The target is a GntR family transcriptional regulator from Rhodobacterales: MKDATGSGQELQADQAFEALLAALRQGTLRANEFISMPKLAELLGFPIAATREAVKRAETQSLVSILPKRGIVVMDASPEVTRACLDMRALLDKEGACRLIRAGVPLPLNSLRGAHETMLQLPQCGSCADLPVQALETDLSLHDMLASGLDNPFLRSAYDANRNRLSVIQAARAFLVDRIVSAMEEHLAIIAALRAQDTEQAAKAIDHHCRQTMRWWGVEER

The starting design is a minibinder of 85 residues: GESYLLRIRIKIPYNADEKAVEELKKAVEEYRDPKIEVKKVYVERKGKKAFLVIEHKVLDEENTREIMRKFLQFIGEKMKELGLD

Backbone model:
């Protein structure tokens, strides 16, 4: 796209950043992995200038560390980092839920519940479903709705950056069907609390979900 | 709105017989249950993987689990009949 105002150049940098996020989510770039800038540009399929801009944006979100004149190192997925990211998401999810309930905003809770209940049936289909992709889409549908309640650009920015970090951490984990099922049930408890417009019930369900995610990811410690 | 559409992806063999795939697609499109409305069925092929993608709406959301269990069971049985499992 050619644009005298610079929009085309921003578009390339935005596209490179989205490609970087996709590589992190898919595990193409793994936690603690080093990659040179030319190799990264080749991997993402963008010019080195757009790749550098994408990397600078990723560094502001703590997704990567820039090693001057050498490349980047992807964030780590240590228990300490993982706990911090999950704790942050739970805090922001609870605030989002609280604000949604307080505002009385109509929410697509029946559709959201239907998606989650459908997800519970897909493992029973055996190998006929694309479970990882569908689980991710269903998970994001709830968290994106909760984030919509924040109505504060600084909180939303923090939420989005943290979601990207959690994507790197999640990509380091094995896919576990039993965890998918338990997570969807935990989400349904959150959805039920939103339907009841019960802030305390929502907070408890979100905290429970956070503790279970930490347990399954091996970071629930004293 | 589109927030009520549910989308599932069913794995099919990458090199499946085209006639069998079309029969599966038609069977899903013609599925009759007063509590489910099939909106769109299409095939996606990407790399070495192939999927039947189904967009549908569940009309009795309080019973989604049972409705989807029956629908997925129908699909699985049809796939077995057609040699697509």
């Amino acid at each position: 796209m050619k644009d005298a105002t610079g929009s085309g150049q921003e578009l390339q940098a935005d596209q490179a950043f989205e490609a970087l996020l996709a590589a992190l989510r898919q595990g193409t770039l793994r936690a603690n992995e080093f990659i040179s800038m030319p190799k990264l540009a080749e991997l993402l399929g963008f010019p080195i200038a757009a790749t550098r801009e994408a990397v600078k944006r990723a560094e502001t979100q703590s997704l990567v560390s820039i090693l001057p004149k050498r490349g980047i190192v992807v964030m780590d997925a240590s228990p300490e980092v993982t706990r911090a990211c999950l704790d942050m998401r739970a805090l922001l999810d609870k605030e989002g839920a609280c604000r949604l309930i307080r505002a009385g905003v109509p929410l697509p809770l029946n559709s959201l519940r239907g998606a989650h209940e459908t997800m519970l049936q897909l493992p029973q289909c055996g190998s006929c479903a694309d479970l990882p992709v569908q689980a991710l889409e269903t998970d994001l549908s709830l968290h994106d709705m909760l984030a919509s309640g924040l109505d504060n650009p600084f909180l939303r920015s923090a939420y989005d950056a943290n979601r990207n970090r959690l994507s790197v951490i999640q990509a380091a984990r094995a896919f576990l069907v039993d965890r998918i099922v338990s997570a969807m049930e935990e989400h349904l408890a959150i959805i039920a609390a939103l339907r009841a417009q019960d802030t305390e019930q929502a907070a408890k369900a979100i905290d429970h979900h956070c503790r279970q995610t930490m347990r399954w990811w091996g970071v629930e410690e004293r | 709105g589109e927030s009520y559409l549910l989308r599932i992806r069913i794995k099919i063999p990458y090199n499946a017989d085209e006639k069998a795939v079309e029969e599966l697609k038609k069977a899903v499109e013609e599925y009759r249950d007063p509590k489910i409305e099939v909106k769109k069925v299409y095939v996606e092929r990407k790399g070495k993987k192939a999927f039947l993608v189904i967009e549908h709406k569940v009309l009795d959301e309080e019973n989604t689990r049972e409705i989807m269990r029956k629908f997925l069971q129908f699909i699985g049985e049809k796939m077995k009949e057609l040699g697509l499992d």

The site centers on a target helix running from about N110 to C125, with the loops on either side and nearby helical residues such as Q134, E137 and E185. The starting binder meets it mainly with its first strand and second helix. Every residue numbered above 100 here is the target's, and the rest are the binder's.

Nothing here is measured: the structures and the effects on binding are all computed. Each step mutates the reference, meaning the best design so far, and is judged against it.

What does M79K do in the binder's second helix?

It is predicted to be beneficial, and it enters the reference. The methionine rests against target C128, whereas the lysine donates a hydrogen bond to the backbone of S127. An amine at the end of a flexible chain plausibly suits this loop's exposed backbone. Binder K49 also gains a salt bridge to target D130, although R9 loses its backbone pairing with that residue.

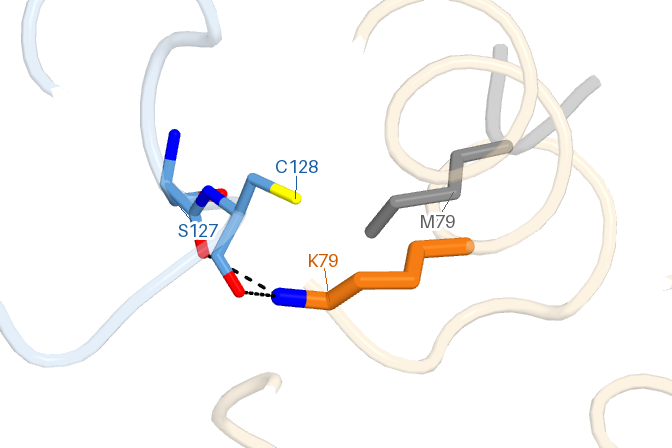
M79K beside target S127 and C128, with the old side chain gray, the new one orange and target residues blue. The close-ups each come from a single predicted structure, whose polar contacts are dashed; some don't hold up in repeat predictions, and the text doesn't count them.

What about shortening an acidic loop residue with E62D?

The variant is expected to be a stronger binder and becomes the reference. The glutamate only grazes target R113, while the aspartate forms a salt bridge with it. The charge is unchanged, so the gain may come from holding the carboxylate on a shorter, less mobile side chain.

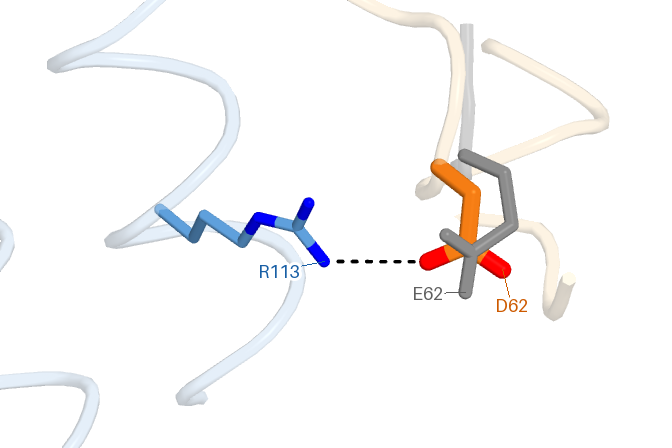
E62D next to target R113.

How do L6A, D62L and R69V fare together?

They are predicted to be severely damaging and are dropped. The variant cannot be placed reliably on the target, so only the old contacts offer clues. L6 in the first strand covers target G114 and A115, D62 pairs with R113, and R69 in the second helix brushes Q121 and Q124. Lost packing, lost charge and valine's poor fit to helices could each contribute.

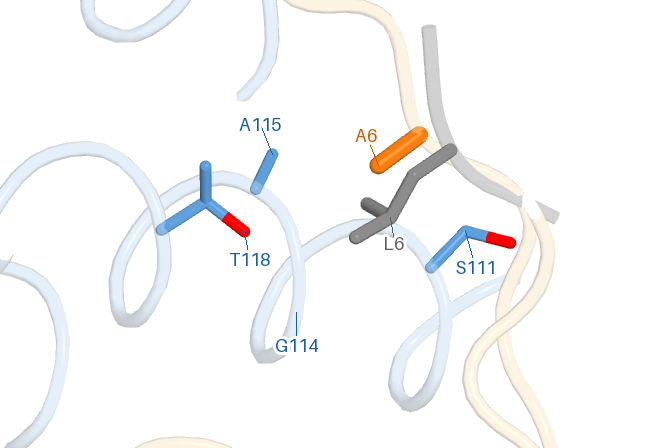
L6A with target S111, G114, A115 and T118.

What happens with H56Y in the third strand?

The design is predicted to bind much more weakly, so the histidine stays. H56 has no consistent contact with the target, and the tyrosine only just reaches T118. Meanwhile, the backbone of binder L5 loses its hydrogen bond to target S111. The larger ring may disturb how the binder sits, but these small changes do not explain so large a loss.

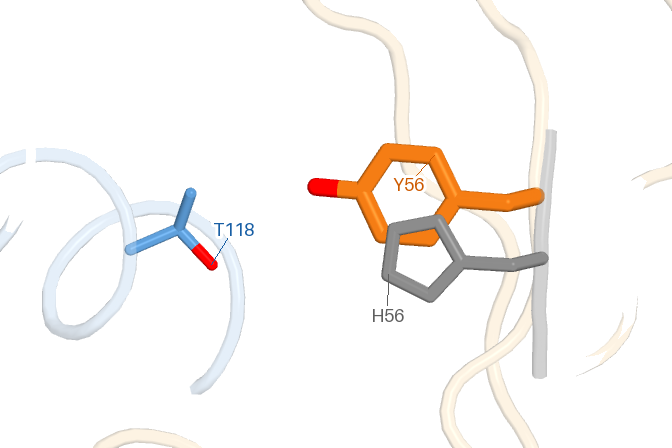
H56Y near target T118.

How does Y4R affect the loop near the binder's N terminus?

It is predicted to be deleterious and is not kept. The tyrosine lies against target N110, S111 and G114, whereas the arginine merely skims S111 and A115. The salt bridges from binder K49 to D130 and from E61 to R195 also disappear. A flat ring probably covers this end of the target helix better than a flexible, charged chain.

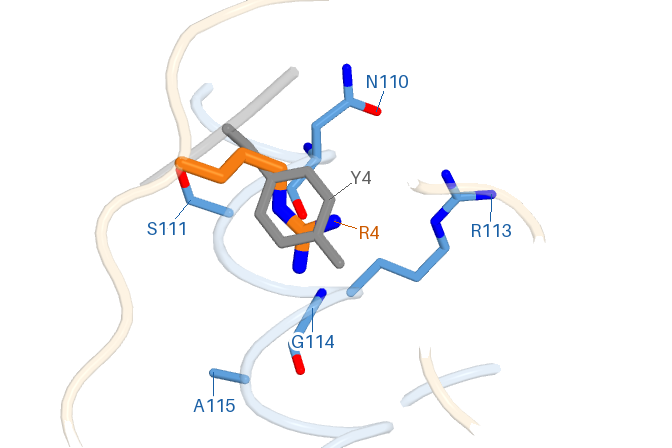
Y4R with target N110, S111, R113, G114 and A115.

And E61D, in the loop before the second helix?

This variant is expected to be a weaker binder, so E61 remains. The glutamate hydrogen bonds to target N110 and forms a salt bridge with R195. The aspartate makes only glancing contact with N110, R113 and E117. Glutamate's extra methylene may let the carboxylate sit more comfortably among these polar partners.

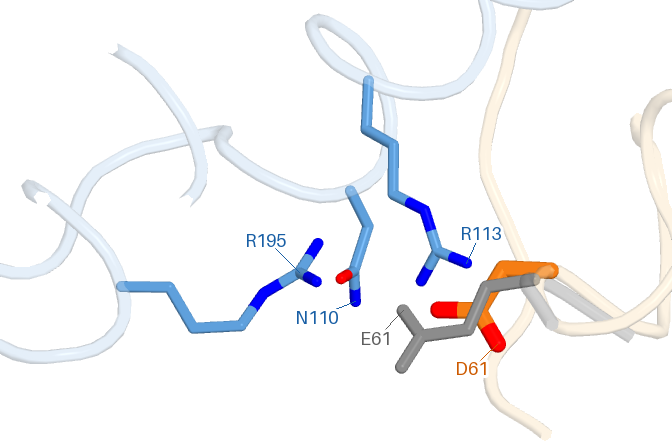
E61D with target N110, R113 and R195.

What comes of combining Y4F, D62E and R65L?

The set is predicted to be very harmful, and the reference stands. No dependable bound arrangement emerges. In the reference, Y4 covers target N110, S111 and G114, D62 pairs with R113, and R65 in the second helix lies along E117 and forms a salt bridge to it. Leucine cannot balance that acid, which is a plausible cause, though this step does not separate the mutations.

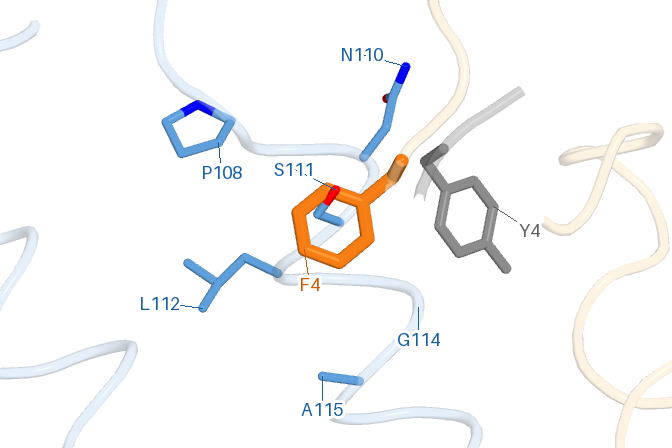
Y4F, laid onto the earlier design's pose, with target P108, N110, S111 and L112.

What does G76S do in the second helix?

It is predicted to be helpful and is carried forward. The glycine scarcely meets target C128, while the serine hydroxyl hydrogen bonds to the backbone of C125. Carbonyls at a helix end often lack partners, so a small donor may suit this spot. Replacing glycine may also steady the binder's own helix.

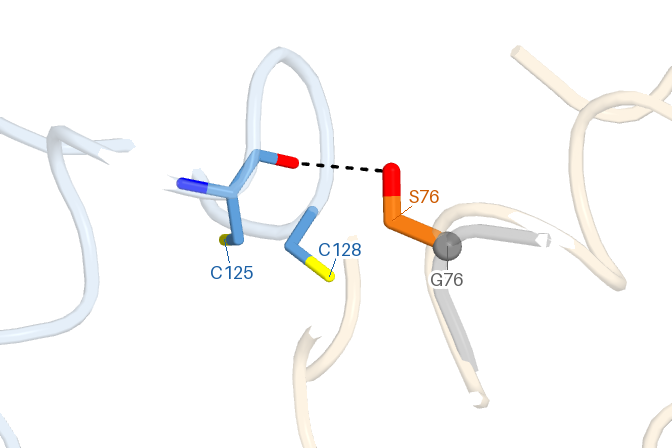
G76S beside target C125 and C128.

How do Y4F, L5P and F51L fare as a group?

They are predicted to be advantageous, and all join the reference. The ring at position 4 shifts from target N110, S111 and G114 to P108, S111 and L112, a more hydrophobic patch. Proline gives up the backbone hydrogen bond from L5 to S111, but the backbone of F4 now makes one. In the third strand, L51 sits against target D130, which F51 hardly reached.

Binder E2 also settles onto target P106 and P108, while the S76 bond to C125 and the E61 bridge to R195 are lost. A better seated N-terminal loop may account for the gain, but no single mutation can take the credit.

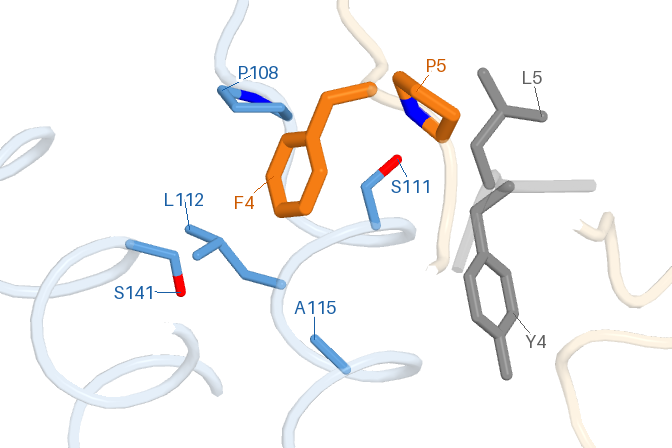
Y4F and L5P, with the old binder laid onto the new pose, near target P108, S111, L112, A115 and S141.

What does E61D do in this background?

It is again predicted to be deleterious and is set aside. Both side chains touch target N110 and hydrogen bond to it, and D61 adds a backbone hydrogen bond to R113. The contacts therefore do not explain the preference for glutamate.

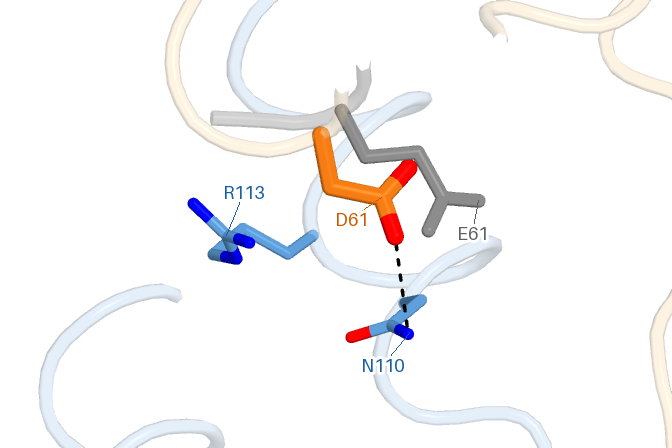
E61D with target N110 and R113.

What about S3P, R65Y and L72Q together?

The result is expected to be a far weaker binder, with no trustworthy placement on the target, and it is discarded. In the reference, loop residue S3 only brushes target P108 and S111, but R65 forms salt bridges with E117 and E185, and L72 in the second helix nestles against Q121, L122 and C125. Removing both a charge and a hydrophobic contact from that helix could explain the loss, though a role for the proline cannot be excluded.

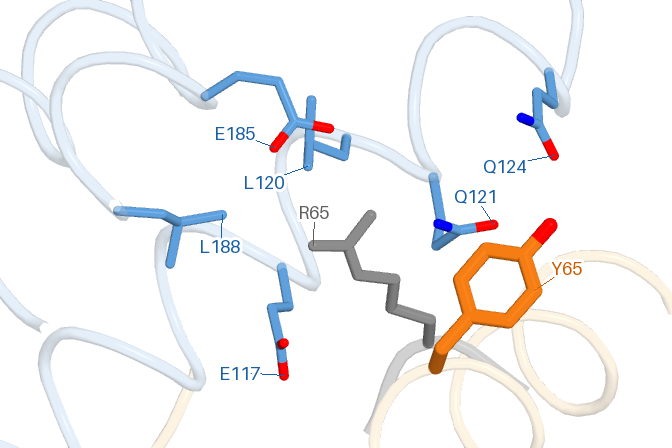
R65Y, laid onto the earlier design's pose, with target E117, L120, Q121 and E185.

How does the design respond to I8P, K49I and L72N?

They are predicted to be highly damaging, and none is kept. Again, the complex cannot be modeled with confidence. Beforehand, I8 in the first strand contacts target Q134, K49 in the third pairs with D130, and L72 covers Q121, L122 and C125. Proline tends to disrupt strands, isoleucine carries no charge, and asparagine is short and polar, so any of them might be responsible.

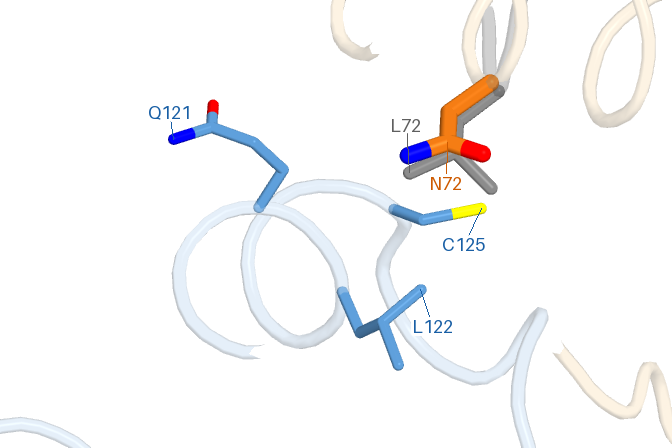
L72N, laid onto the earlier design's pose, with target Q121, L122 and C125.

What happens when F4L swaps the ring for an aliphatic chain?

The design is predicted to bind more weakly, so F4 stays. Phenylalanine spans target P108, S111 and L112, whereas leucine keeps only a faint contact with S111. Binder E2 also comes away from P106 and P108. This suggests that the ring's size and shape help seat the whole loop.

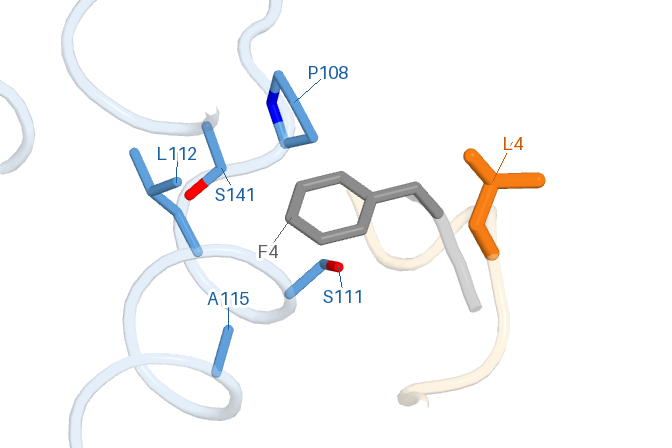
F4L with target P108, S111, L112, A115 and S141.

And the opposite swap in the first strand, L6F?

It is predicted to be strongly deleterious, and L6 is retained. Leucine fits against target S111, G114 and A115. Phenylalanine keeps S111 and G114 but loses A115, and binder F4 loses L112. With such small target side chains, the binder lies close to the helix backbone, where there is probably too little room for a rigid ring.

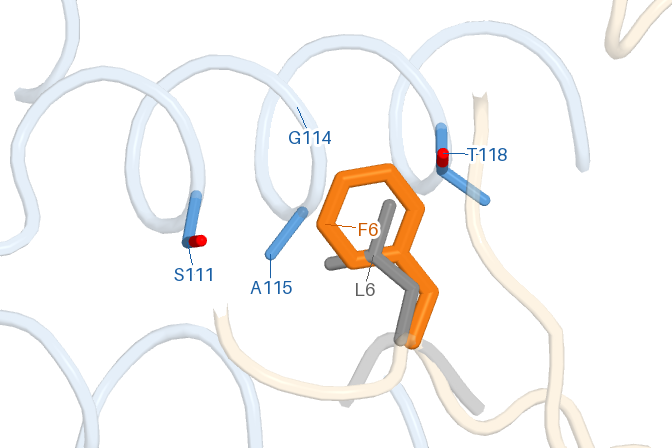
L6F with target S111, G114, A115 and T118.

What is the effect of L72I?

It is predicted to be neutral, and the reference keeps leucine. Both isomers contact target Q121, L122 and C125. This patch appears to accept a hydrophobic side chain of this size with either branching pattern.

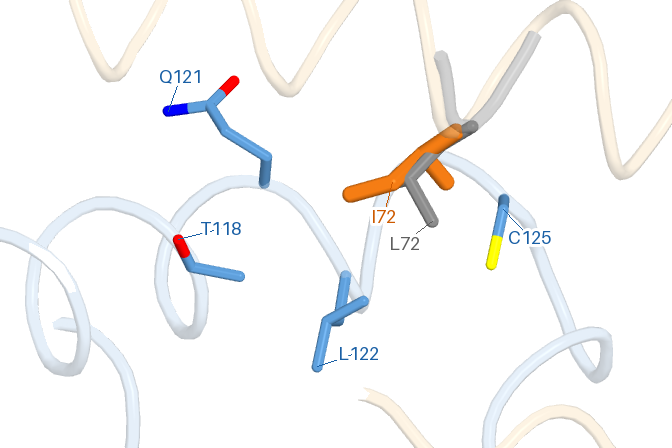
L72I against target Q121, L122 and C125.

What does T64H do early in the second helix?

It is predicted to be tolerated, with no clear gain, so T64 stays. Like threonine, histidine rests on target G114 and E117, and it adds hydrogen bonds to T118 and the G114 backbone. However, binder D62 loses its salt bridge to R113, and these changes may cancel out.

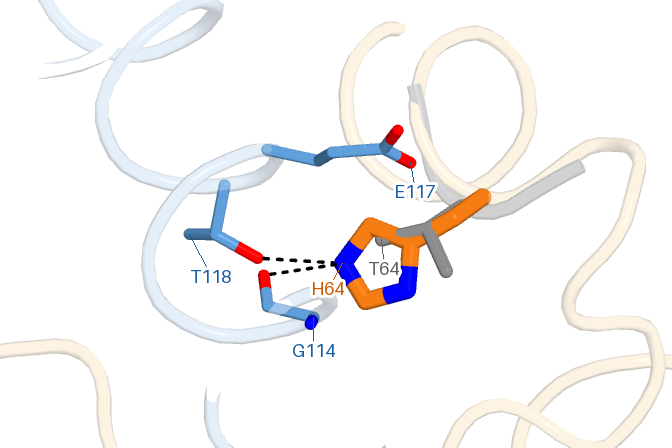
T64H with target G114, E117 and T118.

What follows from F4L, D62E and K79R together?

They are predicted to be harmful and are not adopted. L4 keeps the backbone hydrogen bond to target S111 but loses the ring's packing, and binder E2 again leaves P106 and P108. E62 preserves the salt bridge with R113, while R79 leans on C128, which K79 by now only grazes. F4L is the likeliest cause, since it is also predicted to be harmful alone.

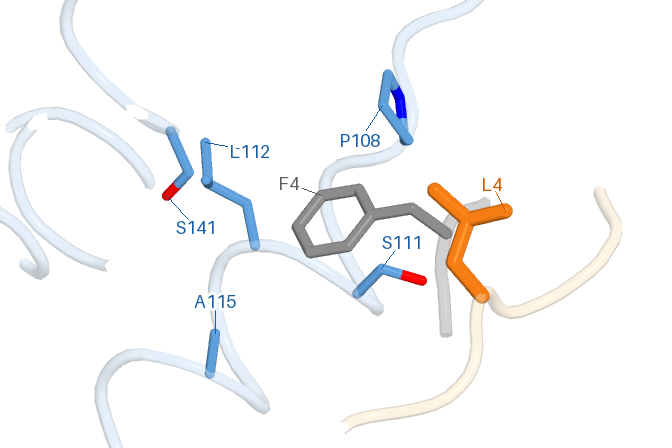
F4L near target P108, S111, L112, A115 and S141.

Which design comes out best overall?

It carries Y4F, L5P, F51L, E62D, G76S and M79K, has a confidently modeled interface, and is predicted to bind far more tightly than the starting design: GESFPLRIRIKIPYNADEKAVEELKKAVEEYRDPKIEVKKVYVERKGKKALLVIEHKVLDEDNTREIMRKFLQFISEKKKELGLD

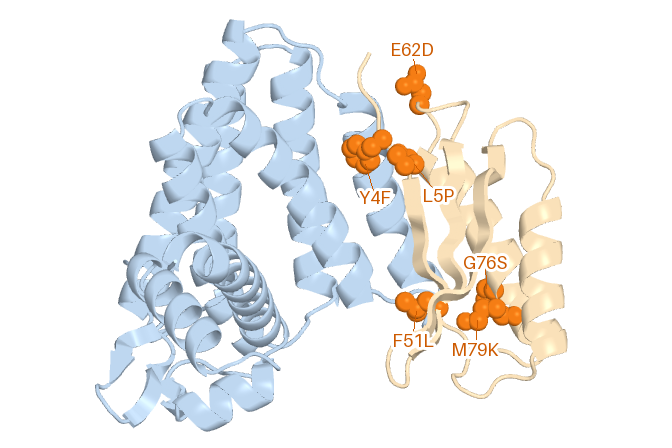
The whole final complex, with the target pale blue, the binder pale orange and side chains that differ from the start as orange spheres.

So what does this target want from a binder?

The predictions favor well-fitted hydrophobic side chains along the target helix: an aromatic ring at binder position 4 against P108 and L112, leucine at 6 over G114 and A115, and leucine or isoleucine at 72 against L122 and C125. Around these they favor complementary polar groups, with glutamate at 61 by N110 and aspartate at 62 by R113. The modeled interface also relies on R65 facing E117 and E185, K49 facing D130, and backbone pairing from R9 and K11 to the target loop, though none is tested alone. Serine at 76 and lysine at 79 are each favored when introduced, but their hydrogen bonds do not persist in the final model.

The predictions argue against arginine or leucine at 4, phenylalanine at 6, tyrosine at 56 and aspartate at 61. They also disfavor combinations that strip away salt bridges while shrinking hydrophobic contacts or making them polar.